Client: The target is an EthD domain-containing protein from Lipomycetaceae.

Target sequence: MSTQGLVRVVVMARRKAGLSLEEFQHYLKNNHGPLVAPWLKRYGVVGYVQHHKRQAFSRDGSAPEARGLGDFDSLADFYVPSYEAFQKAFEDPEYFEKVKPDEEKILDMDSVMIVVGVNEPII

Starting minibinder: MSELEREVEEVLREASPEDRRKFARAYRIIRRARAAGRLEEARVQVFQIAMSLPQRETLVLYRLMR

This is the structural model for those sequences.
Amino acid sequence: MSTQGLVRVVVMARRKAGLSLEEFQHYLKNNHGPLVAPWLKRYGVVGYVQHHKRQAFSRDGSAPEARGLGDFDSLADFYVPSYEAFQKAFEDPEYFEKVKPDEEKILDMDSVMIVVGVNEPII
Amino acid sequence: MSELEREVEEVLREASPEDRRKFARAYRIIRRARAAGRLEEARVQVFQIAMSLPQRETLVLYRLMR
Repeated sequence: MSTQGLVRVVVMARRKAGLSLEEFQHYLKNNHGPLVAPWLKRYGVVGYVQHHKRQAFSRDGSAPEARGLGDFDSLADFYVPSYEAFQKAFEDPEYFEKVKPDEEKILDMDSVMIVVGVNEPII
Repeated sequence: MSELEREVEEVLREASPEDRRKFARAYRIIRRARAAGRLEEARVQVFQIAMSLPQRETLVLYRLMR
């Protein structure tokens, strides 16, 4: 799938206290992702990619500092024709009835950070 | 008073202290951005705040963004 001409929405969050990283990643891949994918597709999301962190280091090789760029447990990419289209999905009662409760089960919702941009492919 | 204005007053009256603070912050961002003709620049910031709010507060904010 080409991402040219699409908006890329990056959503980052920390996992809920008490979950191991392995438990969290397993749930995202096998439970959360499949739950939310049909809902995302109905709203024109053309790509949904989970980034599963393996290792993170600062430039000097040390672990990243808390509250720095590496301070997330989940990073997901959403490719959409517009940010407004993405936001409309979150007005659907299904989000509040099914998706948000599942997010709240595994995410620290106060930690959510969102970046919106476009990809510029160099190669 | 518009229906949307009534809904805002209901949220400010009824929300928990924490949710009220988040809602009020987002509401101020929206009003400032709208007055400046820069509403689209505020959309992501409002969405980020709304992710930690209950349904009623969230939907009122999104309607204010329209």

Consultant: Every structure, and every gain or loss in binding, is a computational estimate rather than a measurement.

Client: True or false: Glu18Arg with Leu53Pro strengthens binding.

Consultant: False; predicted binding weakens, so the starting design stays the parent. Binder Glu18 in helix 2 sits near the like-charged target Asp110, and binder loop residue Leu53 hydrogen-bonds through its backbone to target Lys100. Arginine looks complementary, while proline might distort the loop, but there is no reliable bound structure to check either idea.

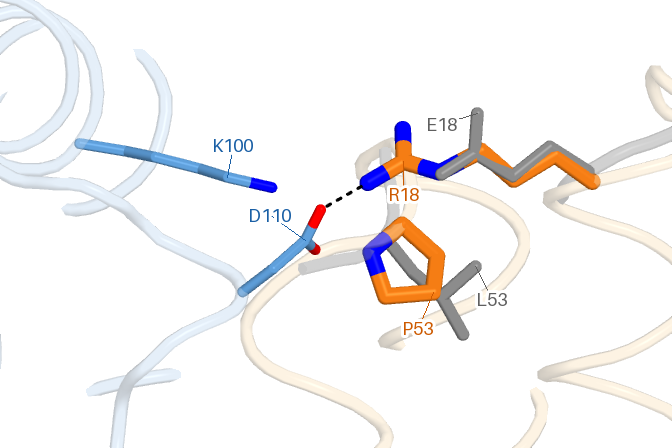
Leu53Pro and Glu18Arg, with old side chains gray, new ones orange, and target Lys100 and Asp110 blue. In every panel, a dashed line is a polar contact in that particular model; the discussion ignores those that don't recur across predictions.

Client: Before I order Val11Ile, Arg43Glu and Phe47Met together, do they hurt binding?

Consultant: No, they are predicted to help, and this becomes the parent. In binder helix 3, Met47 keeps phenylalanine's contacts with target Tyr83, Phe86, Phe90 and Ile114; a flexible chain may fit that hydrophobic patch better. Binder position 43 keeps target Tyr83 but loses Gln87, and binder Gln48 lets go of target Val112. Position 11, in helix 1, makes no lasting target contact either way. No single swap can take the credit.

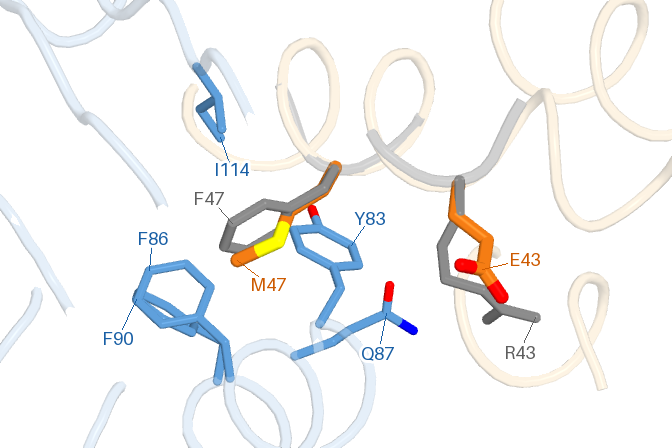
Phe47Met and Arg43Glu with target Tyr83, Phe86, Gln87, Phe90 and Ile114.

Client: Characterise the outcome of Lys22Leu with Pro54Ile.

Consultant: Greatly impaired binding is predicted. Leucine removes helix 2's salt bridge to target Asp110, a plausible cause, and the loop swap ends a faint contact with target Lys100. Binder Met51 also loses its backbone hydrogen bond to that lysine.

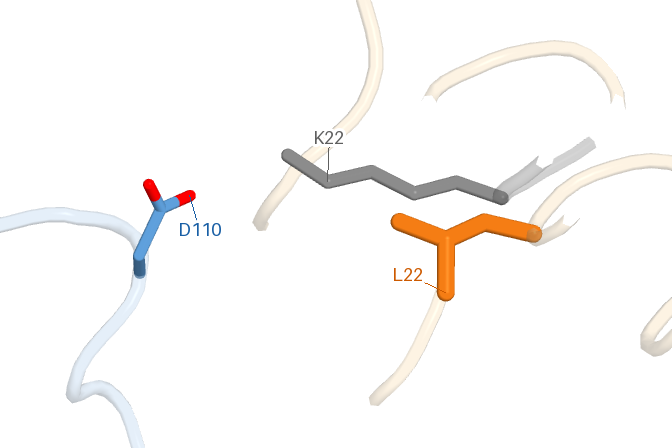
Lys22Leu with target Asp110.

Client: True or false: combining Gln48Tyr, Met51Ala and Tyr62Phe strengthens binding.

Consultant: False; predicted binding falls sharply, with no dependable placement. In the parent, binder Gln48 hydrogen-bonds to target Ile114's backbone, binder Met51 nestles against target Phe90, Met109 and Val112, and binder Tyr62 lies against target Gln87, Phe90 and Glu91. Losing the amide, the hydrophobic bulk or the hydroxyl could each matter.

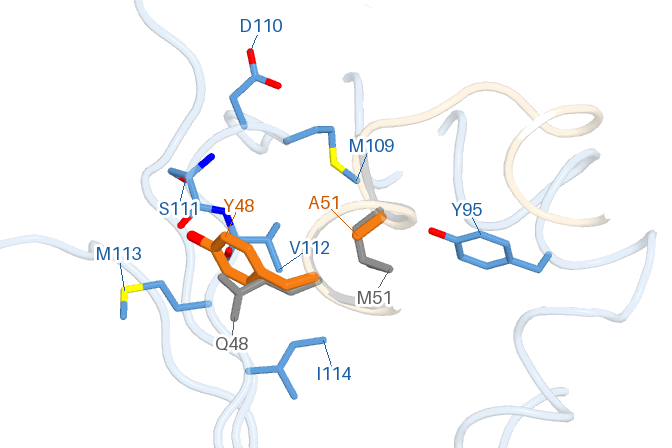
Met51Ala and Gln48Tyr laid onto the parent's pose, with target residues including Met109, Val112, Met113 and Ile114.

Client: Would Ser52Asn with Arg66His hurt binding?

Consultant: Yes, predicted binding suffers badly, and no convincing complex emerges. Binder Ser52 rests against target Asp110, where asparagine may be too large. Histidine, shorter and mostly neutral, probably cannot keep the salt bridge from the binder's terminal Arg66 to target Glu91.

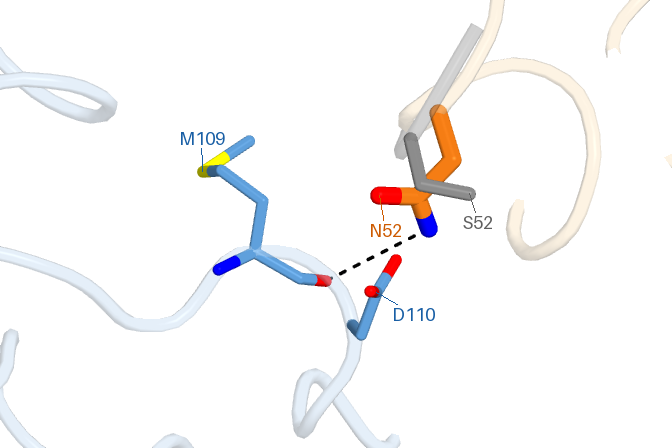
Ser52Asn with target Met109 and Asp110.

Client: Characterise Thr58Ser on its own.

Consultant: Impaired binding is predicted, so the parent stands. Both side chains touch target Phe96 from helix 4, and binder Gln48 regains target Val112. The missing methyl might thin the packing, but the contacts don't explain the drop.

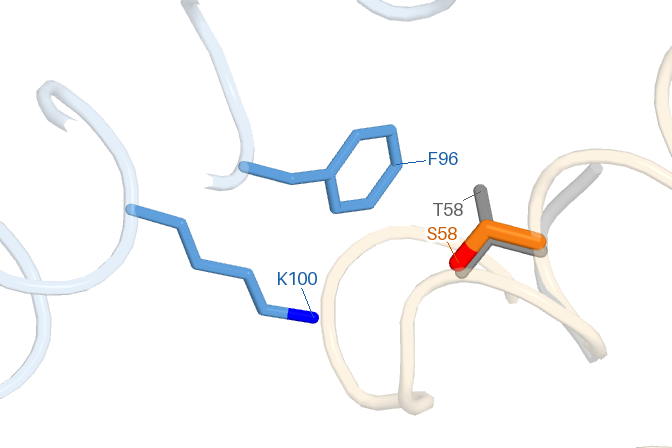
Thr58Ser with target Phe96 and Lys100.

Client: True or false: Leu53Asp strengthens binding.

Consultant: False; modelled binding is far weaker, and the binder's placement is uncertain. An acid near target Lys100 sounds attractive, but the parent's hydrogen bond there uses the binder's backbone. Leucine's side chain may hold the loop in shape.

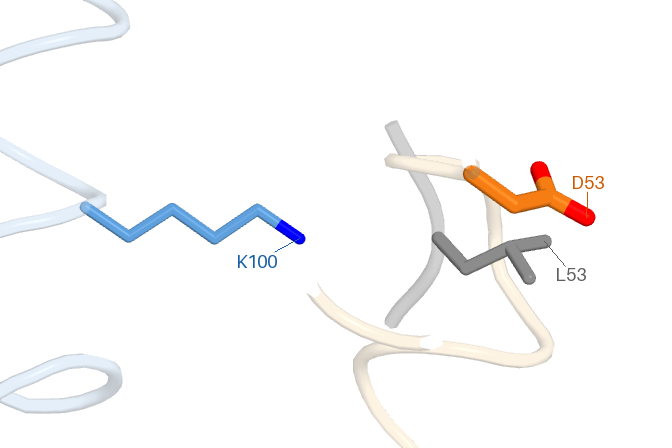
Leu53Asp with target Lys100.

Client: Before Gln55Glu with Thr58Ser goes on the order sheet, does it hurt?

Consultant: No, predicted binding improves, giving a new parent. Both helix 4 positions still touch target Phe96. Since Thr58Ser alone is unfavorable, Gln55Glu appears responsible, at least alongside serine, though the unchanged contacts don't say why.

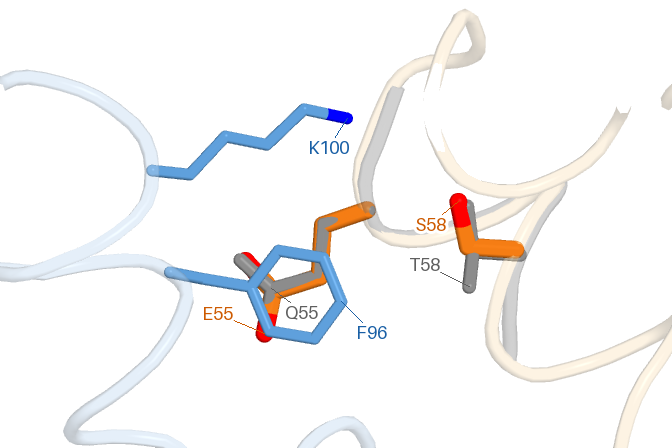
Thr58Ser and Gln55Glu with target Phe96 and Lys100.

Client: Characterise Glu18Asp, Glu55Arg and Arg66Phe together.

Consultant: Much weaker binding is expected. Binder Asp18 no longer sits against target Asp110, and binder Arg55 keeps target Phe96. Phenylalanine at 66 forfeits the salt bridge to target Glu91, a likely cost, although this design doesn't isolate it.

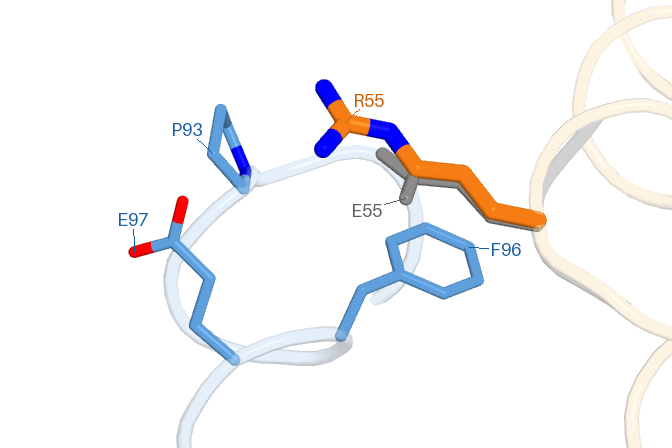
Glu55Arg with target Pro93, Phe96 and Glu97.

Client: True or false: Ser52Ala strengthens binding.

Consultant: True, computed binding improves, and the swap is carried forward. Either residue only grazes target Met109 and Asp110, so contacts offer little explanation. Alanine favors helices and may steady the end of helix 3 while staying small.

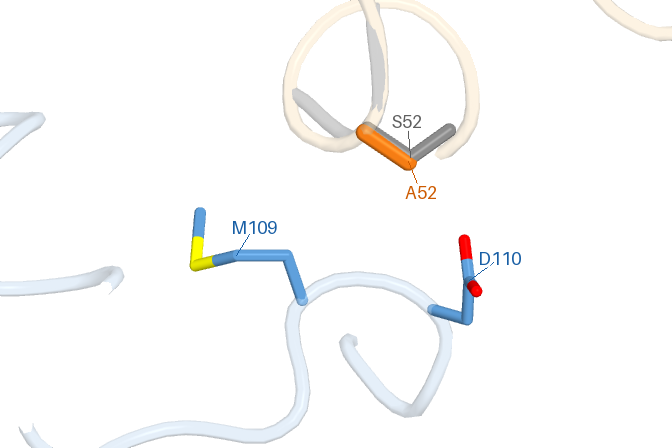
Ser52Ala with target Met109 and Asp110.

Client: Does Met51Ala alone hurt binding?

Consultant: Yes, predicted binding suffers severely. Alanine keeps the backbone hydrogen bond to target Lys100 and the contact with Val112, but cannot reach target Phe90 or Met109. That suggests methionine's long side chain anchors helix 3 by filling the hydrophobic space between them.

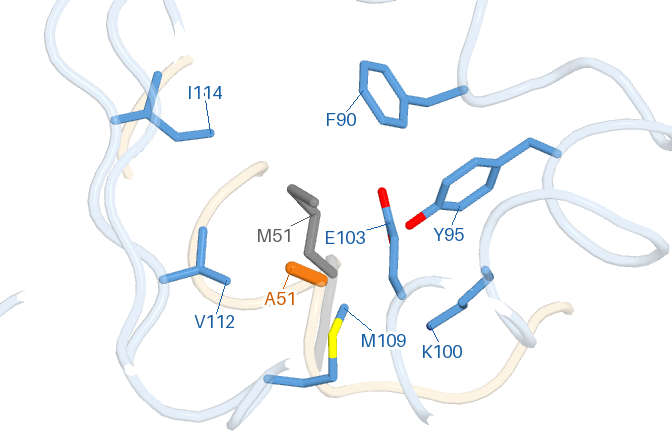
Met51Ala with target residues including Phe90, Lys100, Met109 and Val112.

Client: Characterise Glu43Asp with Glu55Lys.

Consultant: Improved binding is predicted, and both swaps join the parent. Binder position 43 still meets target Tyr83, and 55 still meets target Phe96, while binder Tyr62 loses target Phe90. None of that explains the gain or separates the swaps, but position 55 evidently need not be acidic.

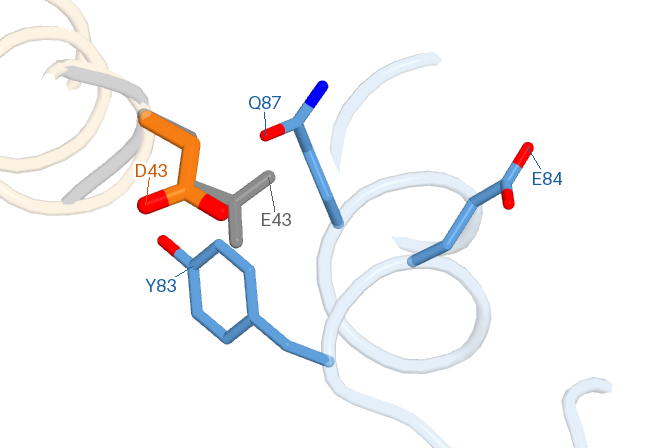
Glu43Asp with target Tyr83, Glu84 and Gln87.

Client: True or false: Asp43Glu, Lys55Met and Ser58Gly together strengthen binding.

Consultant: False; predicted binding drops steeply, leaving no trustworthy pose. The replaced residues touch target Tyr83 and Phe96. Glutamate at 43 is tolerated in earlier parents, so I suspect glycine loosens helix 4, though methionine may contribute.

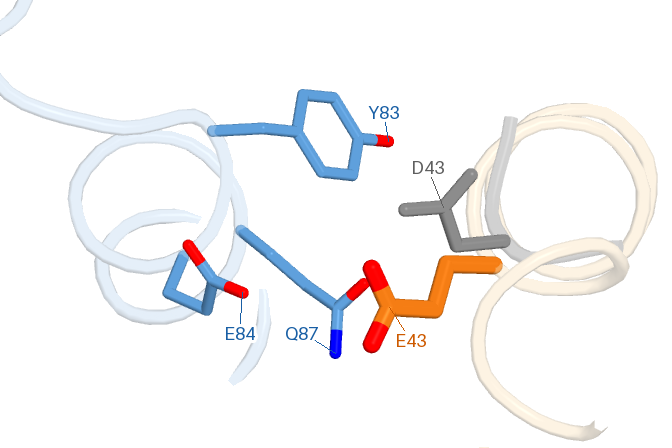
Asp43Glu with target Tyr83, Glu84 and Gln87.

Client: Before I order Glu18Ala with Tyr62Val, does the pair hurt?

Consultant: Yes, the predicted loss is large, and the bound arrangement is unresolved. Alanine removes a like charge near target Asp110, which seems harmless. Valine probably cannot match tyrosine's reach from helix 4 across target Gln87 and Glu91, but the two effects aren't separated.

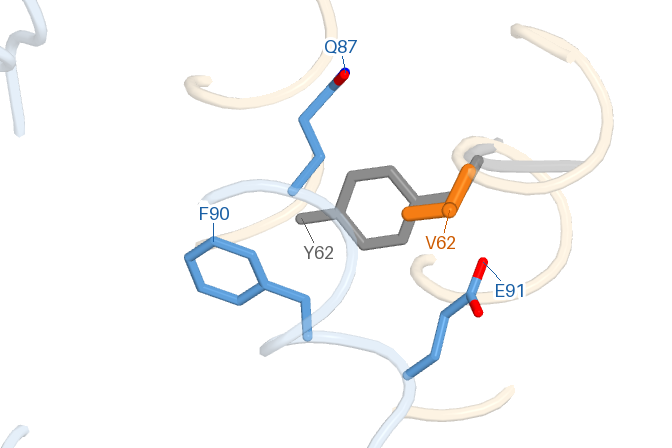
Tyr62Val with target Gln87, Phe90 and Glu91.

Client: Characterise Leu53Gln with Leu59Glu.

Consultant: Modelled binding is heavily impaired. Binder Gln53 retains the backbone bond to target Lys100. Binder Glu59 keeps target Phe96 but loses Glu91, perhaps through charge repulsion. Other contacts shift too: binder Ser58 gains a hydrogen bond to target Lys100, while target Phe90 trades binder Met51 for binder Tyr62.

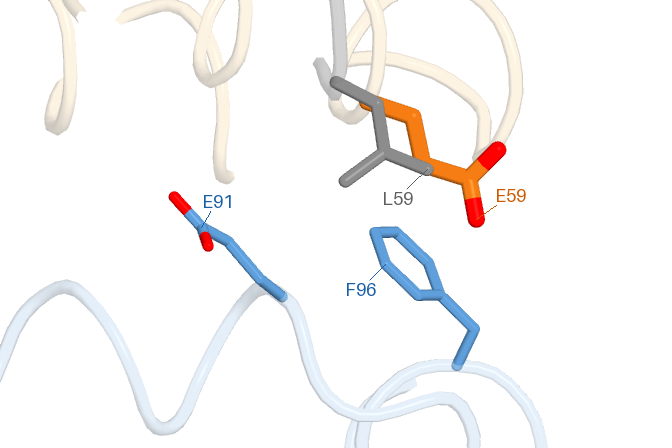
Leu59Glu with target Glu91 and Phe96.

Client: True or false: Asp43Ile with Pro54Val strengthens binding.

Consultant: False; predicted binding is much weaker. Binder position 43 still touches target Tyr83, and 54 still brushes target Lys100, but binder Met47 loses target Ile114. Both designs replacing Pro54 fare poorly, hinting that its rigidity matters, though neither changes it alone.

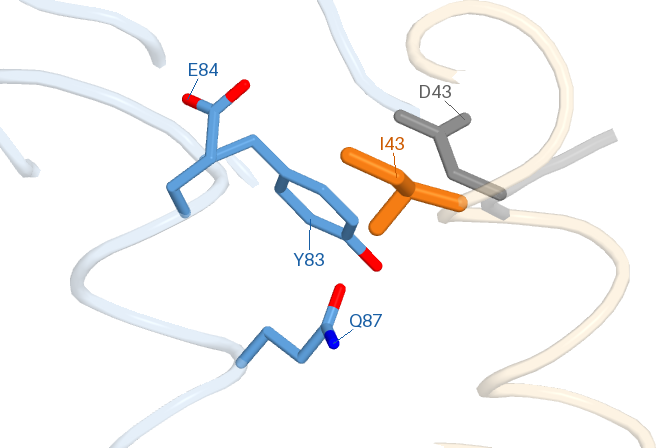
Asp43Ile with target Tyr83, Glu84 and Gln87.

Client: Would Asp43Asn, Met51Leu and Lys55Pro together hurt binding?

Consultant: Yes, predicted binding suffers. Binder positions 43 and 55 keep their partners. Leucine at 51 holds target Phe90 and Lys100 but loses Met109 and Val112, again suggesting that methionine's reach matters. Proline could also alter the start of helix 4.

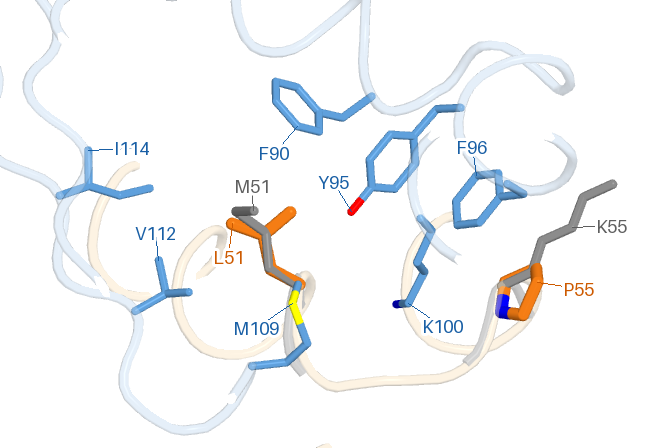
Met51Leu and Lys55Pro with target residues including Phe90, Phe96, Met109 and Val112.

Client: Which design comes out best overall?

Consultant: The one carrying Val11Ile, Arg43Asp, Phe47Met, Ser52Ala, Gln55Lys and Thr58Ser. It is predicted to bind far better than the start, with a confidently modelled interface.

Final sequence: MSELEREVEEILREASPEDRRKFARAYRIIRRARAAGRLEEADVQVMQIAMALPKRESLVLYRLMR

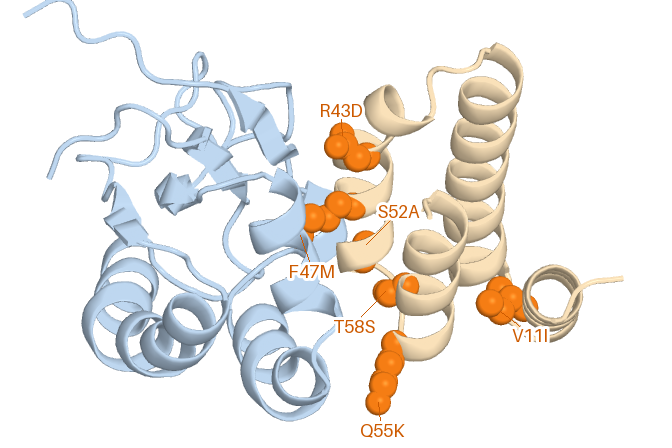
The final complex, with the target pale blue, the binder pale orange and side chains that differ from the start as orange spheres.

Client: So what does this target want from a binder?

Consultant: The predictions favor a hydrophobic face on helix 3: binder Val44 and Met47 on the patch around target Tyr83 and Ile114, and, best supported, binder Met51 reaching target Phe90, Met109 and Val112. Beside these, they favor binder Gln48 bonding to the target backbone and a small alanine at 52. On helix 4, binder Leu59 and Tyr62 cover the surface around target Glu91, while binder Lys55 and Ser58 meet target Phe96. Binder Lys22 and Arg66 supply positive charges for target Asp110 and Glu91.

They disfavor shortening Met51 or putting an acid at binder position 53. With less certainty, because those swaps come in groups, they also disfavor removing either salt bridge, replacing Pro54, shrinking Tyr62, or placing glycine at 58 or an acid at 59 in the binder.